# Mutating a minibinder against an HNH endonuclease

The target was a bacterial HNH endonuclease.

Target sequence: MSFILVKNKNNTTGKTLPTGYTSWLDFWEKSKRKKALVCERMLCKNTAEVGGHVIKSGEGNKEYILPLCKDCNHTSNIEEFKAWESDLIAVKN

Starting binder: DELEEELAKSDAGLSPDEKFGRELLRFALRQLRKLKKLMKKKGTKNRRAINRYRRQRKALRAARGKSPEAIYMVVMEIKRQIVIIKRLMAQ

Computed backbone of the complex, before any changes:
């Protein structure tokens, strides 16, 4: 179990929420079988508000979902940050 | 307190992993101190909230000297418990 560097996905085209989910956060919660109570950007105090789309640094464009607050998911947040790798849920291609 | 004094000391000479672990502990301590102030301001008498708070303080103290990964797990649980405590206080 380890940290990995991620960053918010730049403007996303085309990843459609799978049928049966009300949001990307709901998708994450059902996939992990747990509630996303808190923003998973490290050192953030906020609650989870969205299923943020992130990519692993150095792994191209494969998308993952990570619970984030709206501020941490904002497009102005372009910096890499550490995330707990096992909390990333892959978006099906 | 004892943890606060320890974490106020310099990070000079620490490895990047040790510095990160201490940063996580400082963050969690700040969040618990803010929660304590809020609980005092509201005059919280909810026994479940008070007991949960005390358990998080103990868990944070016990995380000292552990790996950054172990500290992260404790800190994430503290973050979750703060949400739960605030919800108990709102009932």
């Amino acid at each position: 179990m380890s940290f990995i560097l991620v960053k918010n996905k730049n403007n996303t085209t085309g990843k459609t929420l799978p049928t049966g989910y009300t949001s990307w956060l709901d998708f994450w919660e059902k996939s992990k079988r747990k509630k996303a109570l808190v923003c998973e950007r490290m050192l953030c105090k906020n609650t989870a508000e969205v299923g943020g789309h992130v990519i692993k640094s150095g792994e191209g464009n494969k998308e993952y979902i990570l619970p984030l607050c709206k501020d941490c998911n904002h497009t102005s947040n372009i910096e890499e940050f550490k995330a707990w790798e096992s909390d990333l849920i892959a978006v099906k291609n | 307190d004892e943890l606060e004094e320890e974490l106020a000391k310099s990070d000079a000479g620490l490895s990047p992993d040790e510095k990160f672990g201490r940063e996580l502990l400082r963050f969690a301590l700040r969040q618990l101190r803010k929660l304590k102030k809020l609980m005092k301001k509201k005059g919280t008498k909810n026994r479940r909230a008070i007991n949960r708070y005390r358990r998080q303080r103990k868990a944070l103290r016990a995380a000292r000297g552990k790996s950054p990964e172990a500290i992260y797990m404790v800190v994430m649980e503290i973050k979750r418990q703060i949400v739960i405590i605030k919800r108990l206080m709102a009932q």

All structures and binding effects described here were predicted by computation, not measured.

## Trial 1: F20Q+V83I

Binder Phe20 lay against target Phe3, Met42 and Lys82, while Val83 grazed target Leu37, Val38 and Thr47. With F20Q+V83I, predicted binding was worse than at the start. Gln20 kept only Phe3, and Ile83 settled against Leu37 and Thr47. Replacing a ring with a polar amide may have cost more than the larger isoleucine returned.

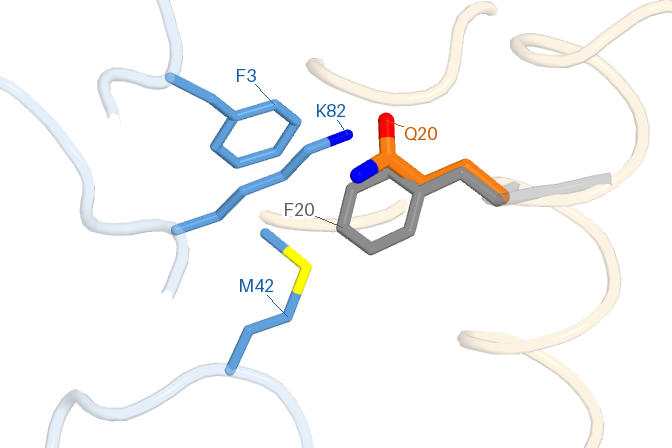
F20Q beside target Phe3, Met42 and Lys82, with the old side chain gray, the new one orange and target residues blue. Throughout, dashed lines are the polar contacts of just the one model drawn; the text counts only contacts that most of the models share.

## Trial 2: L24Q+E69D

Binder Leu24 brushed target Leu43, and Glu69 rested on target Phe3 and Trp84. Against the current lead, still the starting design, L24Q+E69D was predicted to leave binding about unchanged and was not kept. Gln24 made only glancing contacts, and the shorter Asp69 lost Phe3. A new hydrogen bond from binder Tyr72 to target Asp87 may have compensated.

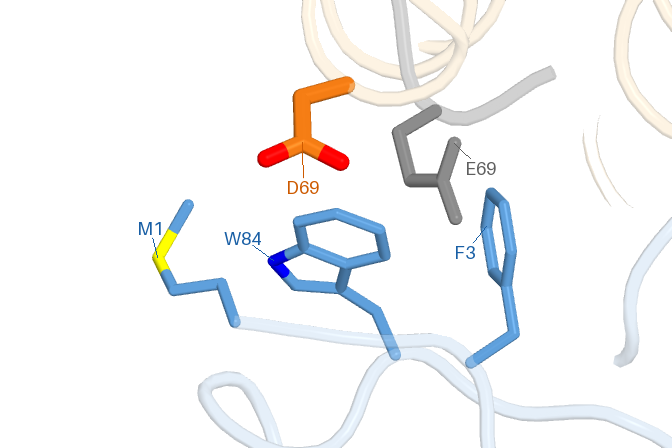
E69D beside target Met1, Phe3 and Trp84.

## Trial 3: E69D+K79E

Binder Glu69 touched target Phe3 and Trp84; Lys79 lay along target Val38 and hydrogen-bonded to the backbone of Cys39 and Cys44. For the binder carrying E69D+K79E, modelled association was strongly disfavored relative to the current lead. No reliable bound arrangement emerged. Since E69D had been tolerated earlier, K79E was the likelier cause: a carboxylate cannot replace lysine as a donor to backbone carbonyls.

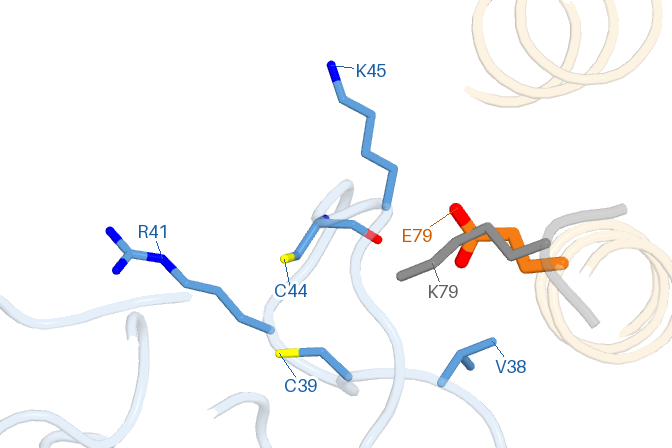
K79E beside target Val38, Cys39, Arg41, Cys44 and Lys45.

## Trial 4: P16E+R54K

Binder Pro16 and Arg54, in helices 2 and 3, had no consistent target contact. With P16E+R54K, the binder roughly matched the current lead in predicted binding, and the pair was dropped. Neither replacement engaged the target, which probably explained the indifference.

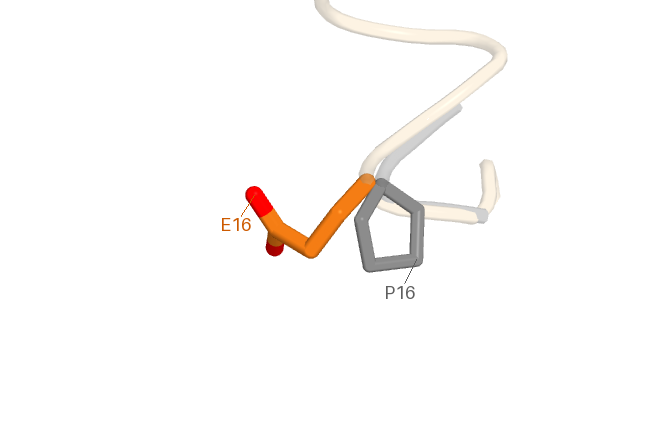
P16E, with no target residue near enough to draw.

## Trial 5: F27M+P68E

Binder Phe27 covered target Leu43, Cys44 and Lys45, while Pro68 grazed target Phe3. With F27M+P68E, the design was expected to bind far worse. Met27 retained only Leu43, although Glu68 reached Phe3. Methionine may have covered this target loop less well than a broad ring, and placing a charge against Phe3 could have added a penalty.

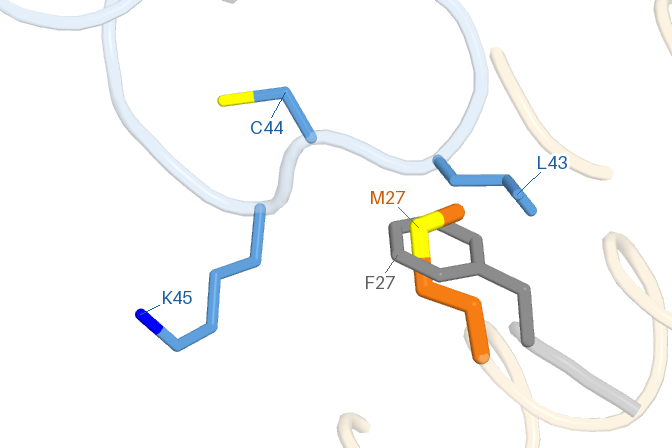
F27M beside target Leu43, Cys44 and Lys45.

## Trial 6: R47M+P68F

Binder Arg47 had no stable target contact, and Pro68, in helix 4, scarcely reached target Phe3. R47M+P68F was predicted to make a better binder and became the current lead. Met47 stayed off the interface, whereas Phe68 met target Phe3, Met42 and Lys82. Binder Asp17 gained a salt bridge to Lys82, and binder Phe20 traded Phe3 for target Leu43. The added ring plausibly buried more hydrophobic surface, though this trial did not isolate it.

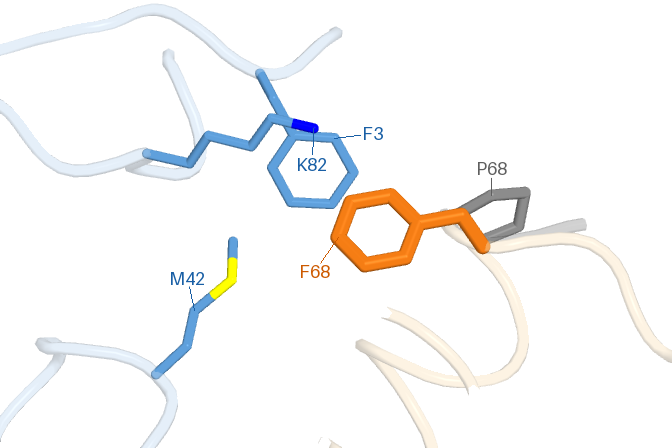
P68F beside target Phe3, Met42 and Lys82.

## Trial 7: E23Q+Y72G

Binder Glu23 touched target Leu43, and Tyr72 sat against target Phe3, Met42 and Trp84. With E23Q+Y72G, computed association was about on par with the current lead, which stayed. Gln23 kept Leu43, Gly72 hardly reached the target, and the binder's Asp17 salt bridge disappeared. Binder Met76 picked up Met42, but the contacts did not really explain why losing a ring was tolerated.

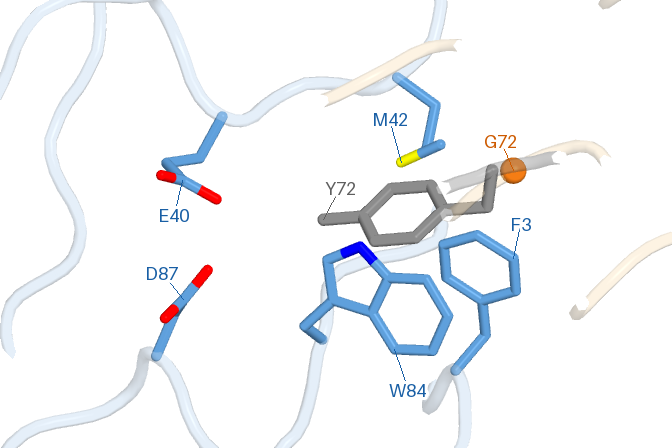
Y72G beside target Phe3, Glu40, Met42, Trp84 and Asp87.

## Trial 8: A28G+F68P

Binder Ala28 had no regular target partner, while Phe68 contacted target Phe3, Met42 and Lys82. With A28G+F68P, the binder underperformed the current lead in the prediction. Pro68 only skimmed Phe3, and the binder's Asp17 salt bridge was lost. This supported a role for the ring, although Gly28 might also have loosened helix 2.

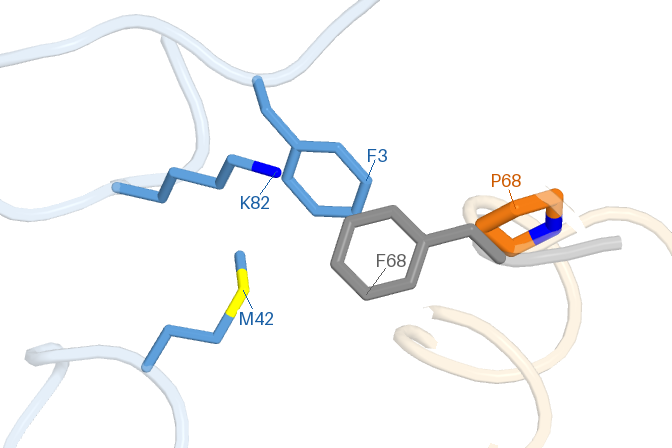
F68P beside target Phe3, Met42 and Lys82.

## Trial 9: E23M+R87S

Binder Glu23 rested on target Leu43, and Arg87 brushed target Leu37. With E23M+R87S, predicted binding was far worse. Met23 still touched Leu43, and Ser87 had no lasting contact. Elsewhere, binder Phe20 lost Leu43, binder Ile84 lost Leu37, and binder Lys79 lost a hydrogen bond to the target's Arg41 backbone. These scattered losses suggested a shifted fit, attributable to neither mutation alone.

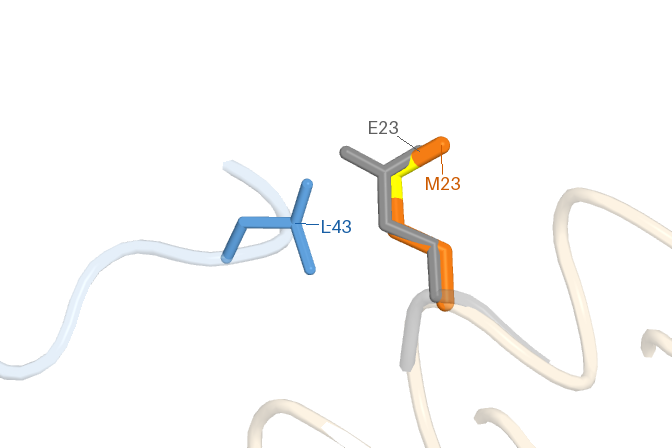
E23M beside target Leu43.

## Trial 10: F27T+R80K

Binder Phe27 spanned target Leu43, Cys44 and Lys45, and Arg80 lay across target Leu37 and Val38. Against the current lead, F27T+R80K was predicted to leave a much poorer binder. It could not be placed on the target with confidence. Small threonine probably could not replace the ring, echoing trial 5, though Lys80 may have contributed.

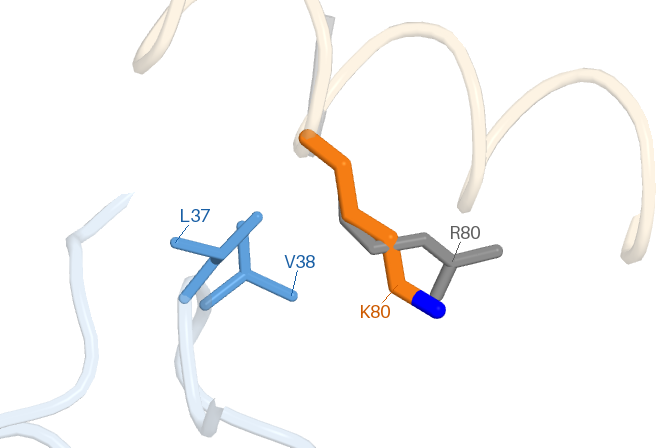
R80K beside target Leu37 and Val38.

## Trial 11: F68M+R80Y

Binder Phe68 met target Phe3, Met42 and Lys82, and Arg80 met target Leu37 and Val38. For the binder carrying F68M+R80Y, modelled association was disfavored. Met68 kept only Phe3. Tyr80 held its partners, adding target Lys34 and a hydrogen bond to the target's Lys35 backbone, but binder Lys79 lost its bond to target Arg41. Reduced coverage at position 68 or a disturbed fit around Lys79 may have outweighed the gains.

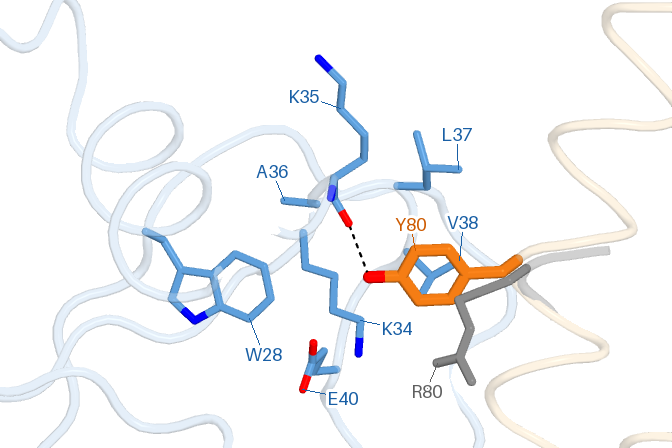
R80Y near target Lys34, Lys35, Leu37 and Val38.

## Trial 12: F68R+K79R

Binder Phe68 covered target Phe3, Met42 and Lys82; Lys79 touched target Val38 and bonded to the backbone of Cys39, Arg41 and Cys44. With F68R+K79R, the binder approximately matched the current lead in predicted binding and was not adopted. Arg79 exchanged the Arg41 bond for one to target Asn46, plausibly preserving the donor role. Arg68 kept Phe3 but sat near the like-charged Lys82, and the binder's Asp17 salt bridge vanished, so the contacts only partly explained the tie.

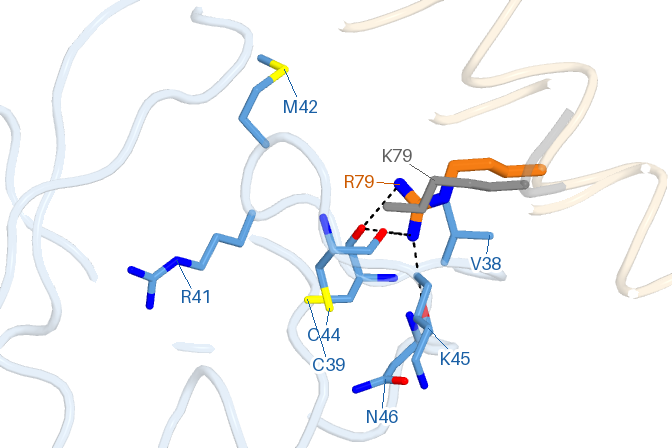
K79R near target Val38, Cys39, Arg41, Cys44 and Asn46.

## Trial 13: E69S+M73T

Binder Glu69 and Met73 both leaned on target Trp84, and Glu69 also reached target Phe3. With E69S+M73T, the design was expected to bind much more weakly. Ser69 kept only Trp84, and Thr73 lost consistent contact. Because Asp69 had also lost Phe3 without evident harm, uncovering Trp84 at position 73 seemed a likely cause, though removing the charge at 69 could have mattered.

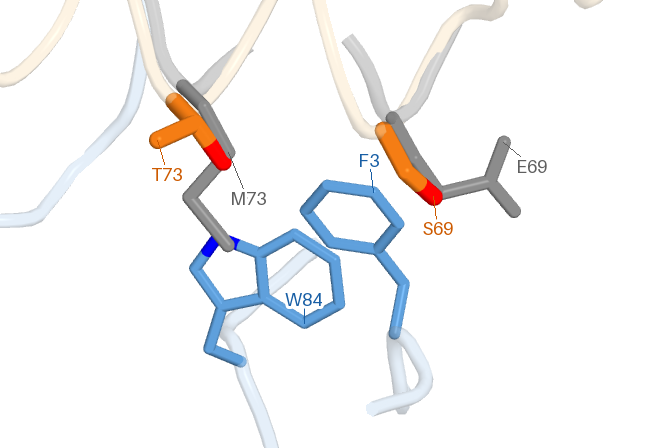
E69S+M73T beside target Phe3 and Trp84.

## Trial 14: F20M+R64K

Binder Phe20 touched target Met42 and Leu43, while Arg64, in a binder loop, had no stable contact. F20M+R64K was predicted to yield a better binder and became the current lead. Met20 touched only Met42, Lys64 remained uninvolved, and binder Glu23 and Leu24 lost Leu43 and Met42, respectively. The contacts did not explain the gain; flexible methionine might simply have fitted better alongside binder Phe68.

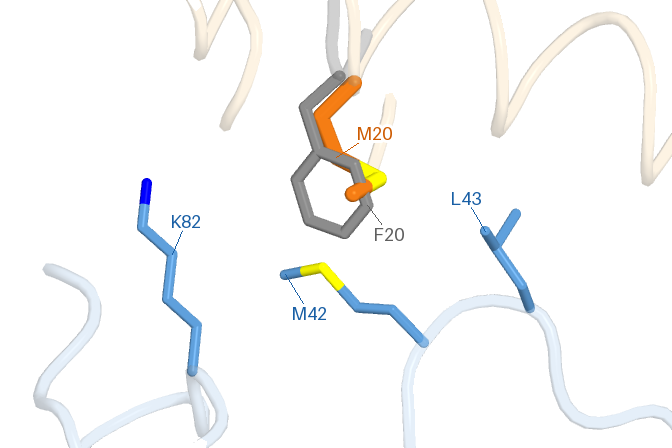
F20M beside target Met42, Leu43 and Lys82.

## Trial 15: M20F+F68P

Binder Met20 and Phe68 shared target Met42, with Phe68 also on target Phe3. For the binder carrying M20F+F68P, computed association was strongly disfavored relative to the current lead. Phe20 regained its starting contacts, while Pro68 merely grazed Phe3. As binder Met47 and Lys64 remained, the earlier gains probably depended on positions 20 and 68.

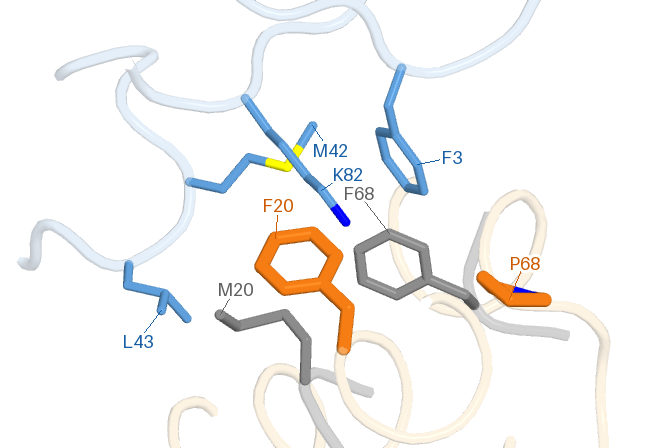
M20F+F68P beside target Phe3, Met42, Leu43 and Lys82.

## Trial 16: Y72F+K79R

Binder Tyr72 contacted target Phe3, Met42 and Trp84; Lys79 engaged target Val38 and the backbone of Cys39, Arg41 and Cys44. With Y72F+K79R, the binder fell far short of the current lead in predicted binding. Phe72 kept the same partners, and Arg79 again swapped Arg41 for target Asn46. The contacts offered no clear explanation, particularly since Gly72 and Arg79 had each been tolerated in other combinations.

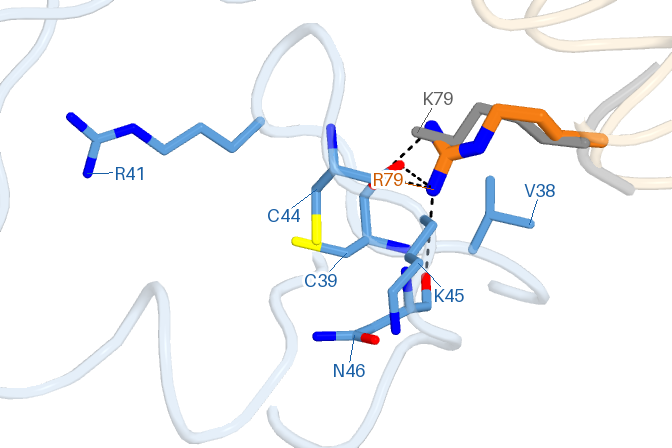
K79R beside target Val38, Cys39, Arg41, Cys44, Lys45 and Asn46.

## Trial 17: F68P+Y72G

Binder Phe68 and Tyr72 both covered target Phe3 and Met42, and Tyr72 also met target Trp84. With F68P+Y72G, predicted binding was worse. Both replacements made only faint contact, binder Met20 left Met42, and the binder's Asp17 salt bridge broke. Removing both rings probably exposed the hydrophobic patch, with earlier trials pointing more toward position 68.

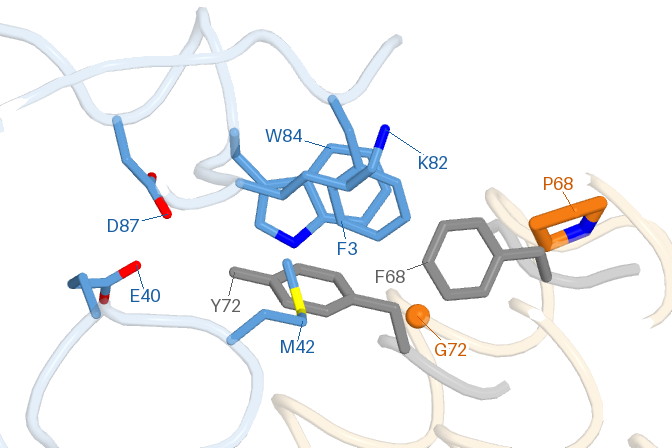
F68P+Y72G near target Phe3, Met42, Lys82 and Trp84.

## The final design and the target's preferences

The best design came from trial 14, carried F20M+R47M+R64K+P68F, and was predicted to bind better than the start, with a confidently modelled interface.

Final binder: DELEEELAKSDAGLSPDEKMGRELLRFALRQLRKLKKLMKKKGTKNMRAINRYRRQRKALRAAKGKSFEAIYMVVMEIKRQIVIIKRLMAQ

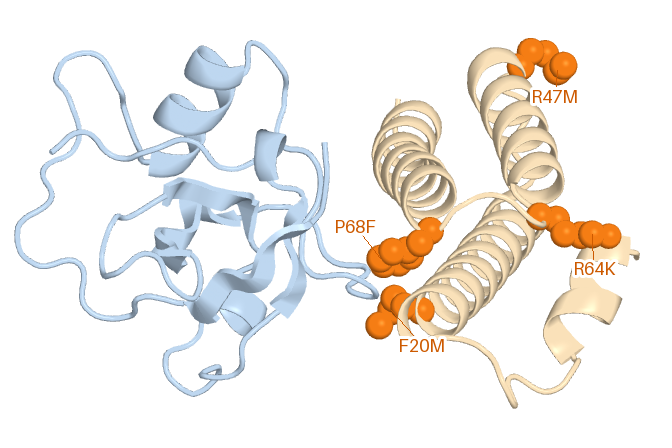
The final complex, with the target pale blue, the binder pale orange and side chains differing from the start as orange spheres.

The predictions favored hydrophobic cover for target Phe3, Met42 and Trp84: on the binder, phenylalanine at 68 and methionines at 20 and 73, with Asp17 pairing with target Lys82 nearby. Along the target loop from Leu37 to Lys45, they favored a broad ring at binder position 27 and a positive hydrogen-bond donor at 79. Binder Glu23, Tyr72, Arg80 and an acidic residue at 69 were reasonable to retain, though paired mutations left their individual roles uncertain.

The predictions argued against a negative charge at binder position 79, proline at 68, loss of the ring at 27 and a short side chain at 73. Extra contacts alone did not guarantee better predicted binding.